# A nanobody against a putative Enterococcus excisionase

The surface that this nanobody covered on a putative excisionase from Enterococcus combined a short strand bearing isoleucine and lysine side chains, the loops nearby and part of a helix. It offered both hydrophobic patches and charged or polar groups. All structures and binding changes described here came from computational prediction, and none was observed in an experiment.

Target sequence: MDFQDYEKIFESYPSILKITDLTKMLNIGKNKAYNLLKDKSIENIKIGARYKIPKKAVIEYILKIQDEGKNHAIIE

Starting nanobody: QLQLVESGGGLVQAGGSLRLSCTASGSIDNAGWFRQGPGKEREFVAYIFRRSGKTYYADSVKGRFTISRDNAKNTLYLQMNSLKSEDTAVYYCAAPPPGLPEEYVWGKGTRVTVSS

Structure prediction before any mutation:
Amino acid sequence: MDFQDYEKIFESYPSILKITDLTKMLNIGKNKAYNLLKDKSIENIKIGARYKIPKKAVIEYILKIQDEGKNHAIIE
Amino acid sequence: QLQLVESGGGLVQAGGSLRLSCTASGSIDNAGWFRQGPGKEREFVAYIFRRSGKTYYADSVKGRFTISRDNAKNTLYLQMNSLKSEDTAVYYCAAPPPGLPEEYVWGKGTRVTVSS
């Protein structure tokens, strides 16, 4: 799947996400979601206590880990 | 202390264009534009990341607004095209100060009024 495929899958989500959108999109708990934001695995904008998370940044993260999985499968 | 000053606001007819400027007293890292319309909470408009150069936009302005920066002038821009009455707001630029990436400095705002 490429970027445009994920844009269609997630078309119902707004372009700028809240943390609860991120947990639903990735099917992860809040703790893991916060860790991905804090370590900048997903590019984000934090203003005070609130995160603004670009949907495109989440899709880029998904594509990154998808490619890493393909590379590991090929190498093994 | 980092200080931000917005300019370029004014009265414009629907369908028109304006270019907002935000001049910083020193280097700015990541930065963005926000707005507050009458009776509304402040909302995200656009953001630009210094290192990646990537830009992000709220759905309401995508395709009509363009954020850009001039690092030599410590200036952030917002080009606003195809303006609508719902774009009427006070526009603010915001950037974190050096060393405090989660504590944003805000300008005083510049008013944009879009008439029909």
């Amino acid at each position: 799947m490429d970027f445009q495929d994920y844009e269609k899958i997630f078309e119902s989500y707004p372009s700028i996400l809240k943390i609860t959108d991120l947990t639903k999109m990735l099917n992860i708990g809040k703790n893991k979601a916060y860790n991905l934001l804090k370590d900048k695995s997903i590019e984000n904008i934090k203003i005070g206590a609130r995160y603004k998370i670009p949907k495109k940044a989440v899709i880029e993260y998904i594509l990154k880990i998808q490619d890493e999985g393909k590379n590991h499968a090929i190498i093994e | 202390q980092l200080q931000l000053v917005e300019s370029g606001g004014g009265l414009v007819q629907a369908g028109g264009s304006l270019r907002l400027s935000c001049t910083a007293s020193g280097s700015i890292d990541n930065a963005g534009w926000f707005r507050q319309g009458p009776g509304k909470e402040r909302e995200f408009v656009a953001y630009i990341f210094r290192r990646s150069g990537k830009t992000y936009y709220a759905d309401s302005v995508k395709g009509r607004f363009t954020i850009s920066r001039d690092n030599a002038k410590n200036t952030l821009y917002l080009q606003m095209n195809s303006l609508k009455s719902e774009d009427t707001a006070v526009y603010y630029c915001a950037a974190p100060p050096p060393g405090l990436p989660e504590e944003y400095v805000w300008g005083k705002g510049t008013r944009v009024t879009v008439s029909s």

Numbering is sequential along each chain rather than by an antibody scheme, and residues belong to the binder unless assigned to the target.

At the start, Phe34, Tyr104 and Trp106 lay against target Ile47, while Phe44, Tyr47 and Phe49 gathered around target Ile45. Asp59 and Lys62 hydrogen-bonded to target Ser15, and Tyr56 to target Glu43. Salt bridges joined Lys54 to target Glu60 and Glu102 to target Lys46. Each variant was compared with the working design, meaning the best one so far.

## Polar contacts around the target strand

Tyr56 to Ala was predicted to impair binding severely. From the strand following the CDR2 loop, the tyrosine had rested against target Pro54 and hydrogen-bonded to target Glu43. Alanine has neither ring nor hydroxyl, which may explain why the variant could not be placed on the target with confidence.

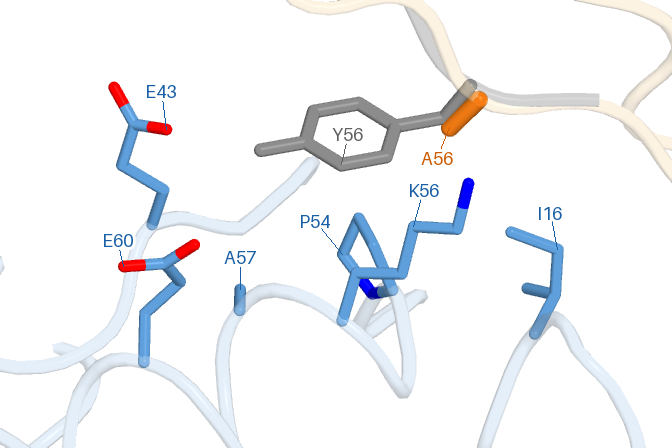
Tyr56 to Ala near target Glu43 and Pro54, with the old side chain in gray, the new one in orange and target residues in blue. Throughout, dashed lines are the polar contacts of just the one model drawn; the discussion ignores those that don't recur across predictions.

Glu102 to Phe, in CDR3, underperformed by a wide margin in silico. Glutamate had lain along target Lys46 and paired with its charge, whereas the variant had no reliable binding mode. The bulky, neutral ring probably removed a polar contact without supplying another.

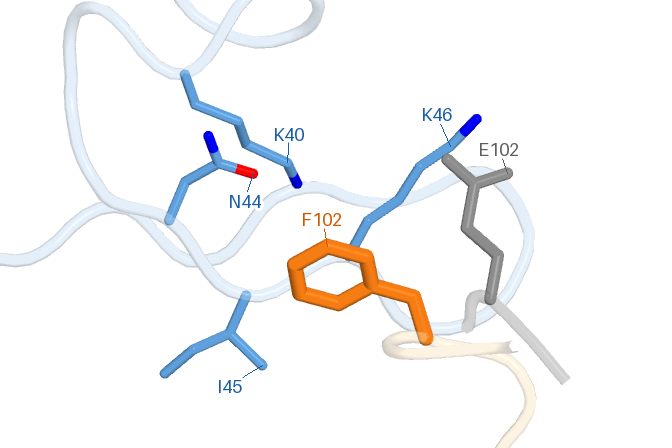
Glu102 to Phe near target Ile45 and Lys46, with the variant laid onto the earlier design's pose.

For Glu102 to Gln, the predicted effect was strongly negative. Glutamine keeps the shape of glutamate but cannot form its salt bridge to target Lys46, and again no dependable complex emerged. This suggested that the charge, more than the size, had made glutamate useful here.

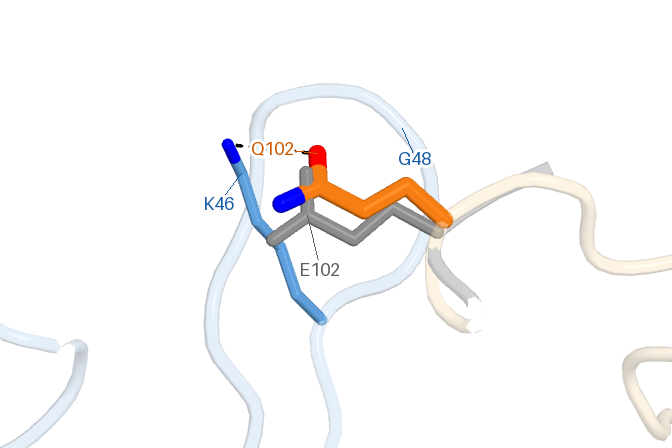
Glu102 to Gln beside target Lys46 and Gly48.

Ser52 to Gly together with Lys54 to Ser, both in the CDR2 region, was expected to reduce affinity sharply. Ser52 had only grazed target Glu43, while Lys54 had paired with Glu60 on the target helix. The variant's placement was uncertain. Either the lost charge pair or a more flexible loop could have been responsible, and the starting sequence remained the working design.

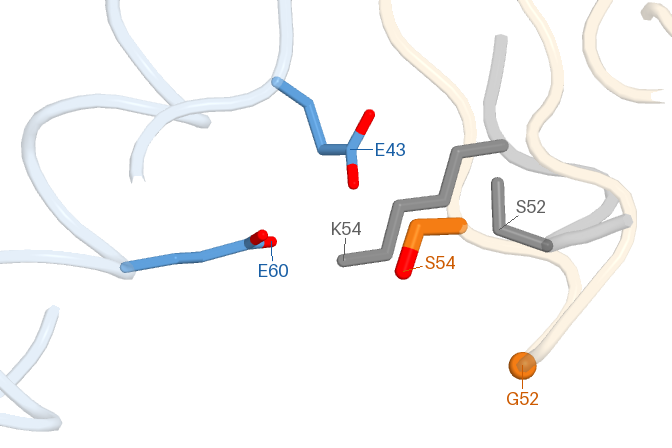
Ser52 to Gly and Lys54 to Ser, with target Glu43 and Glu60.

## The target isoleucines and the neighboring CDR3 loop

Tyr47 to Phe, on the strand leading into CDR2, was predicted to improve binding. Both rings sat against target Ile45, so the contacts did not explain the difference. Dropping the hydroxyl may have suited this nonpolar neighbor in the starting background. The substitution entered the working design.

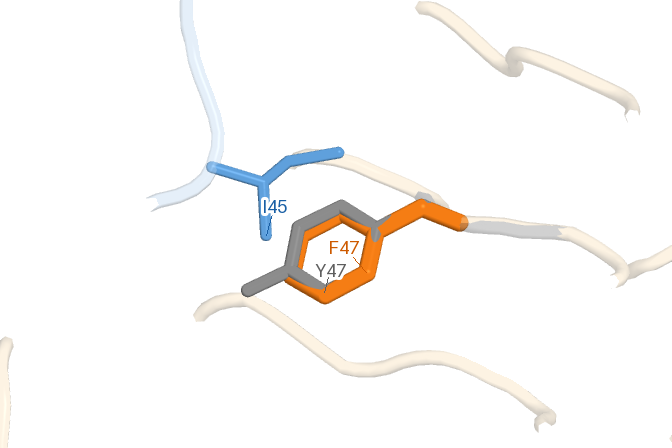
Tyr47 to Phe next to target Ile45.

Tyr104 to Met, in CDR3, outperformed the working design in silico. Tyrosine had pressed against target Ile47, whereas methionine only brushed target Ile45 and Lys46. Elsewhere, Tyr56 gained contact with target Lys56. Since methionine itself touched so little, the benefit may have come from a slimmer, flexible side chain letting the rest of the interface settle. Met104 was carried forward with Phe47.

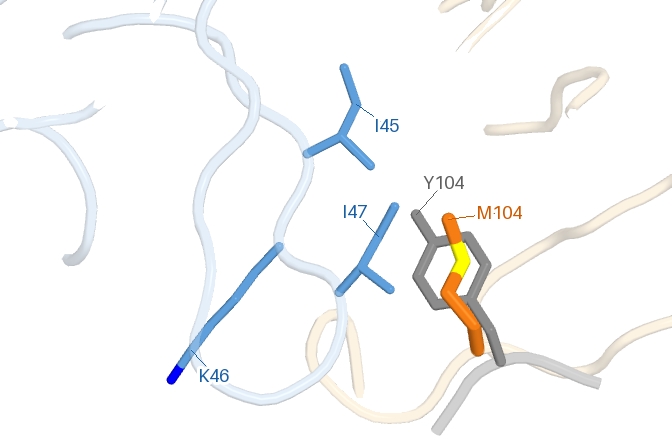
Tyr104 to Met alongside target Ile45, Lys46 and Ile47.

Leu100 to Ser left predicted binding essentially unchanged. Neither side chain at this CDR3 position made lasting contact with the target, consistent with the tolerance for a small polar residue in place of a hydrophobic one. The working design kept leucine.

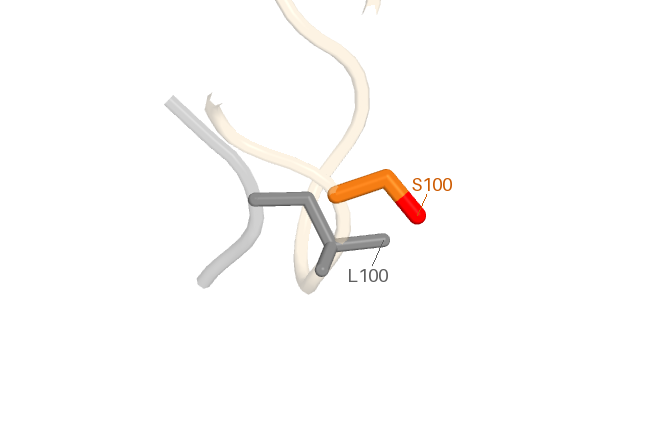
Leu100 to Ser, with no target residue close enough to be drawn.

## The patch at target Glu43 and Pro54

Tyr56 to Ala, now in the background of Phe47 and Met104, was expected to hurt. Alanine still reached target Pro54, and Phe49 gained contact with that proline too. However, the hydrogen bond to target Glu43 and the contact with target Lys56 were gone, and the added packing apparently did not make up for them.

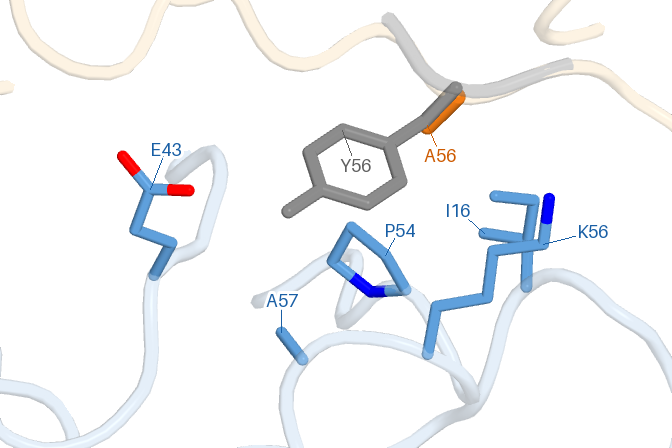
Tyr56 to Ala among target Glu43, Pro54 and Lys56.

Combining Tyr56 to Ala with Leu100 to Ser had a negative predicted effect. The contacts changed as they had with alanine alone: Ala56 retained only target Pro54, which Phe49 also met. Ser100 stayed clear of the target and offered no evident rescue, so neither substitution was kept.

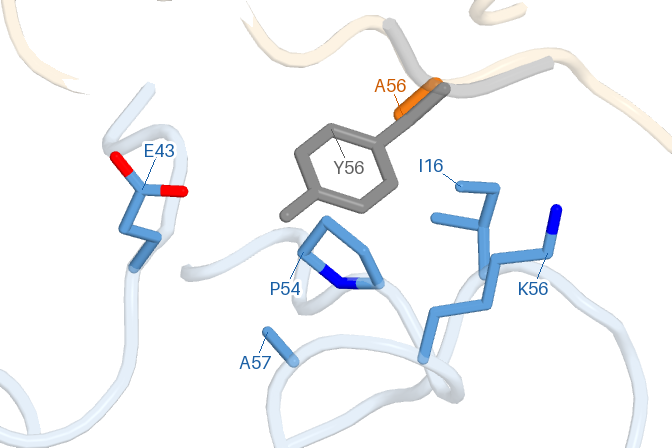
Tyr56 to Ala from the paired variant, with target Glu43, Pro54 and Lys56.

Phe49 to Asn with Ser52 to Asn was predicted to impair binding greatly. In the working design, Phe49 spanned target Glu43, Asn44 and Ile45, and Ser52 by then hydrogen-bonded to target Glu43. The variant had no trustworthy docked arrangement. A small amide would be a poor stand-in for the broad ring at 49, but the two substitutions could not be judged separately.

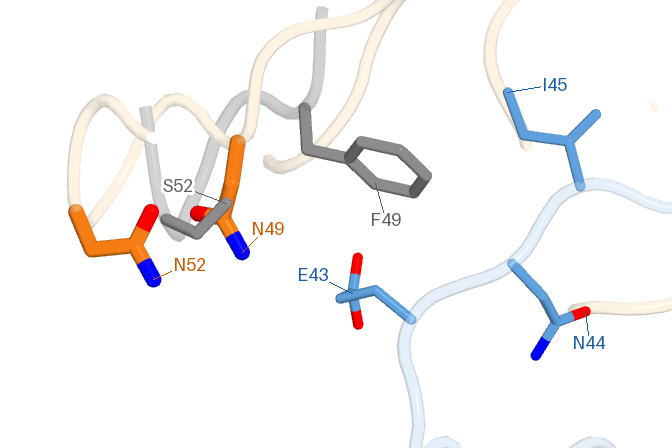
Phe49 to Asn and Ser52 to Asn, facing target Glu43, Asn44 and Ile45.

The variant carrying Tyr56 to Phe and Met104 to Val underperformed heavily in silico. Its position on the target was unresolved. Phenylalanine lacks the hydroxyl for bonding to target Glu43, and valine put a short, branched side chain where methionine had skimmed target Ile45 and Lys46. Losing the hydrogen bond was a plausible cause, though valine may also have contributed.

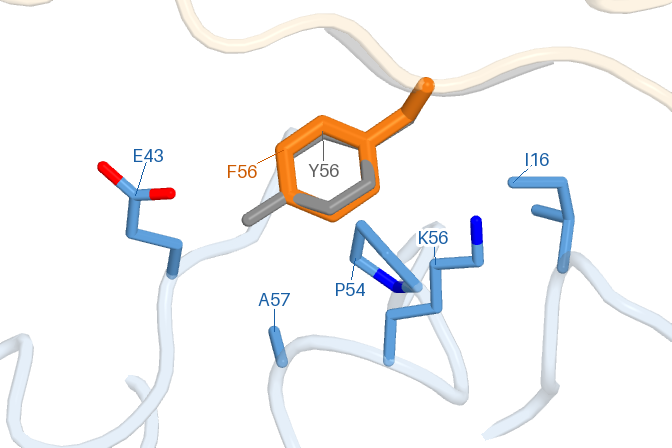
Tyr56 to Phe near target Glu43, Pro54 and Lys56, with the variant laid onto the earlier design's pose.

Tyr56 to Val was expected to reduce affinity substantially. No convincing complex was obtained. Valine is hydrophobic, but it probably could not span target Pro54 and Lys56, and its side chain cannot hydrogen-bond to target Glu43. Together with the alanine variants, this pointed to a need for tyrosine's reach and polar tip.

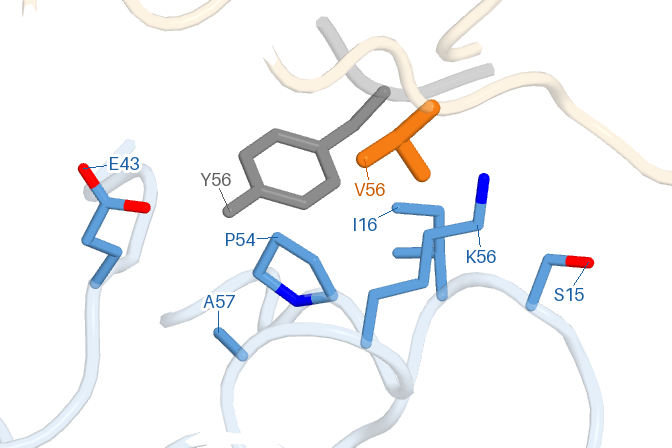
Tyr56 to Val with target Glu43, Pro54 and Lys56 nearby.

## CDR2 against target Ile45 and Glu43

Phe47 to Tyr with Leu100 to Ser was expected to enhance affinity. The restored tyrosine lay against target Ile45 as phenylalanine had, and Ser100 made no sustained target contact. Glu102 stopped packing against target Lys46 but kept the salt bridge. These contacts did not account for the gain. Serine alone had been neutral and phenylalanine had been preferred before Met104 arrived, so the effects seemed to depend on the surrounding sequence. The working design now held Tyr47, Ser100 and Met104.

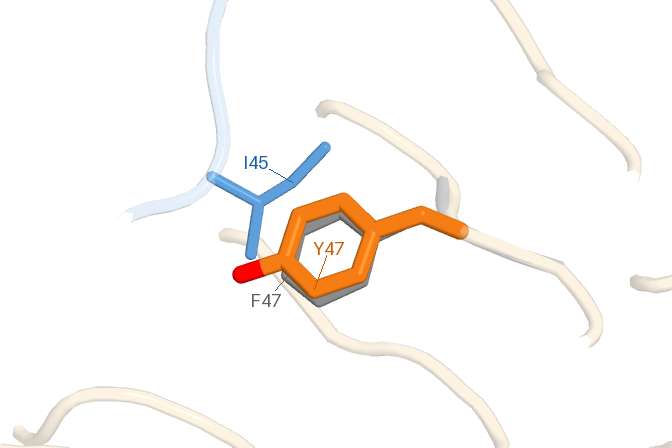
Phe47 to Tyr beside target Ile45.

With Ser52 to Asp, the predicted effect was large and negative. Serine had donated a hydrogen bond to target Glu43, while aspartate would bring a second negative charge toward that carboxylate. Repulsion was a likely reason, although the variant's binding mode was too uncertain to show it.

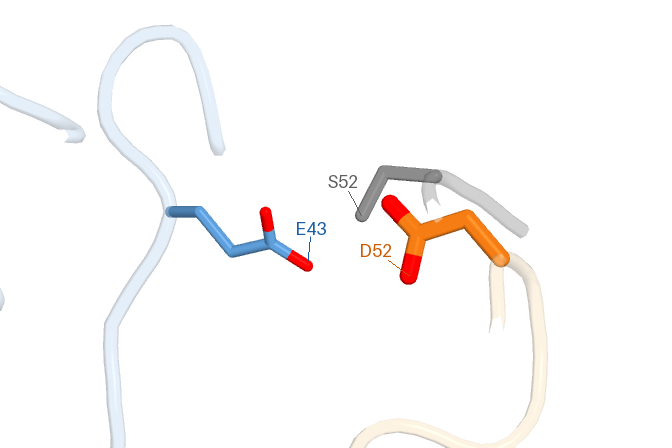
Ser52 to Asp near target Glu43.

Tyr47 to Leu was expected to hurt considerably. Leucine still met target Ile45, but Phe49 lost its contact with that residue, and Lys62 lost its hydrogen bond to target Ser15. New packing of Met104 against target Ile45 and Ile47 did not compensate. An aromatic ring at 47, whether tyrosine or phenylalanine, appeared to support the surrounding contacts in a way that leucine could not.

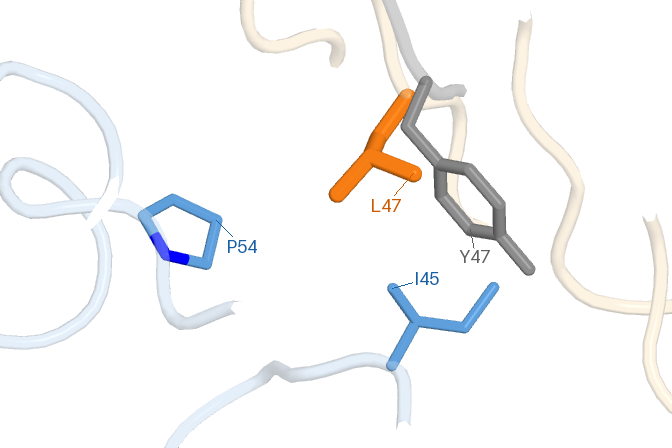
Tyr47 to Leu with target Ile45 and Pro54.

Ser52 to Phe underperformed badly in silico. The hydrogen bond to target Glu43 disappeared, and the ring found no stable partner on the target, although Glu102 regained its packing against target Lys46. The position seemed to suit a small hydrogen-bond donor better than hydrophobic bulk.

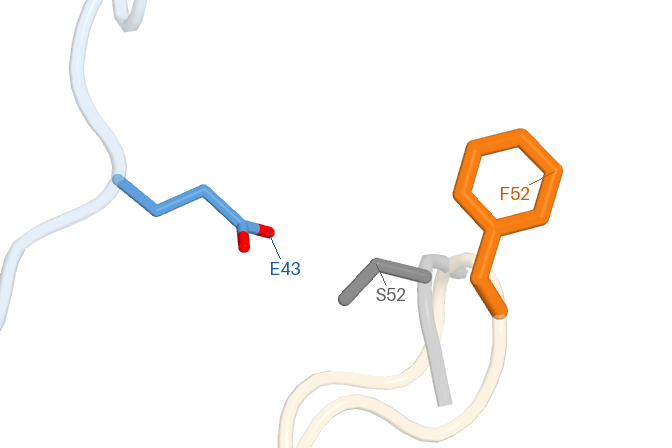
Ser52 to Phe, shown with target Glu43.

## The charged sites at target Lys46 and Glu60

Ser52 to Thr combined with Glu102 to Gly performed about as well as the working design in silico. Threonine's hydroxyl preserved the bond to target Glu43. Glycine gave up the salt bridge to target Lys46 but formed a backbone-to-backbone hydrogen bond with target Gly48, and Met104 gained contact with target Ile47. These new contacts may have offset the lost charge pair, though neither substitution was tested alone. The pair was not carried forward.

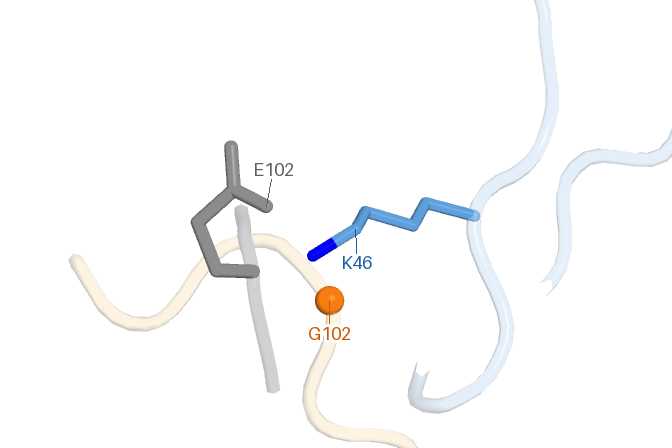
Glu102 to Gly next to target Lys46.

Glu102 to Phe, made on the working design with Ser100 and Met104, was predicted to impair binding severely. As in the starting background, the charge that paired with target Lys46 was removed and the nanobody could not be reliably positioned. Phenylalanine was presumably too bulky or constrained to allow the backbone contact available to glycine.

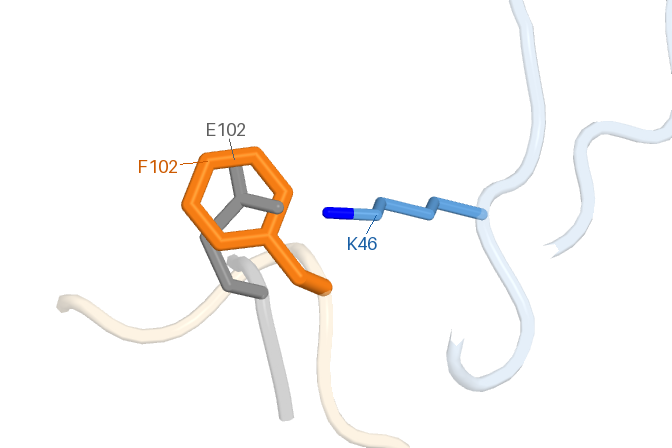
Glu102 to Phe by target Lys46, with the variant laid onto the earlier design's pose.

Lys54 to Ser on its own was expected to reduce affinity greatly. The salt bridge to target Glu60 was lost, serine lay against target Pro54, and the nanobody shifted. Phe44 moved off target Ile16 and gained target Ile47, Phe49 reached target Pro54, and Arg51 made a backbone hydrogen bond to target Glu43. Meanwhile, Phe34 left target Ile47 and Tyr56 lost its bond to target Glu43. Such widespread change suggested that the lysine helped hold the whole binder in register, and Lys54 was retained.

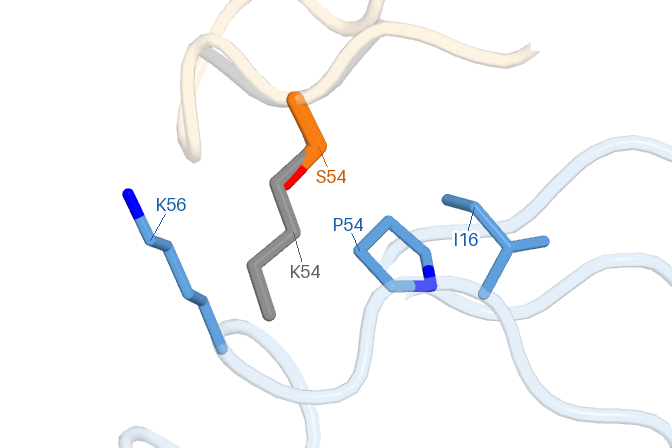
Lys54 to Ser near target Ile16, Pro54 and Lys56, with the old binder laid onto the new pose.

## The interface as a whole

The best design overall differed from the start by Leu100 to Ser and Tyr104 to Met. It far outperformed the starting nanobody in silico, and its interface was predicted with moderate confidence.

Final sequence: QLQLVESGGGLVQAGGSLRLSCTASGSIDNAGWFRQGPGKEREFVAYIFRRSGKTYYADSVKGRFTISRDNAKNTLYLQMNSLKSEDTAVYYCAAPPPGSPEEMVWGKGTRVTVSS

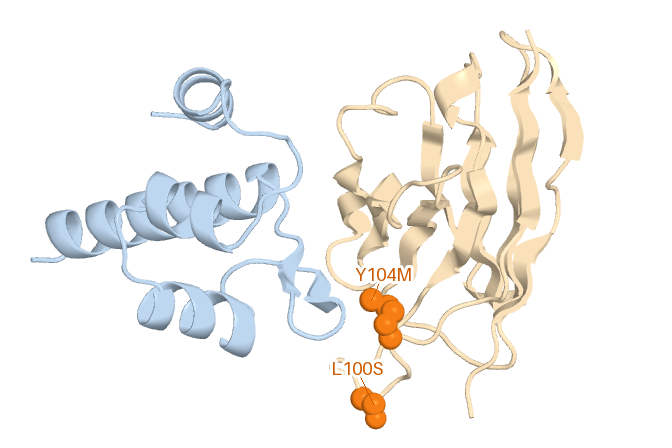
The final complex, with the target in pale blue, the binder in pale orange and the side chains that differ from the start as orange spheres.

The predictions favored an aromatic surface over the target's isoleucines. Position 47 needed a ring against target Ile45, with the choice of tyrosine or phenylalanine depending on context. Phe49 lay beside it, although it was changed only as part of a pair. Phe34, Phe44 and Trp106 completed this surface, and Asp59 and Lys62 bonded to target Ser15, but none of these was varied. At 104, flexible methionine was preferred to tyrosine.

Around that surface, the predictions favored matched polar partners: a positive lysine at 54 for target Glu60, tyrosine at 56 for target Glu43, Pro54 and Lys56, and a small hydroxyl side chain at 52 for target Glu43. Glutamate at 102 suited target Lys46, with glycine tolerated in a variant that also carried Thr52 and gained a backbone bond. They argued against shortening Lys54 or Tyr56, and against leucine at 47, an acid or a large ring at 52, and glutamine or phenylalanine at 102.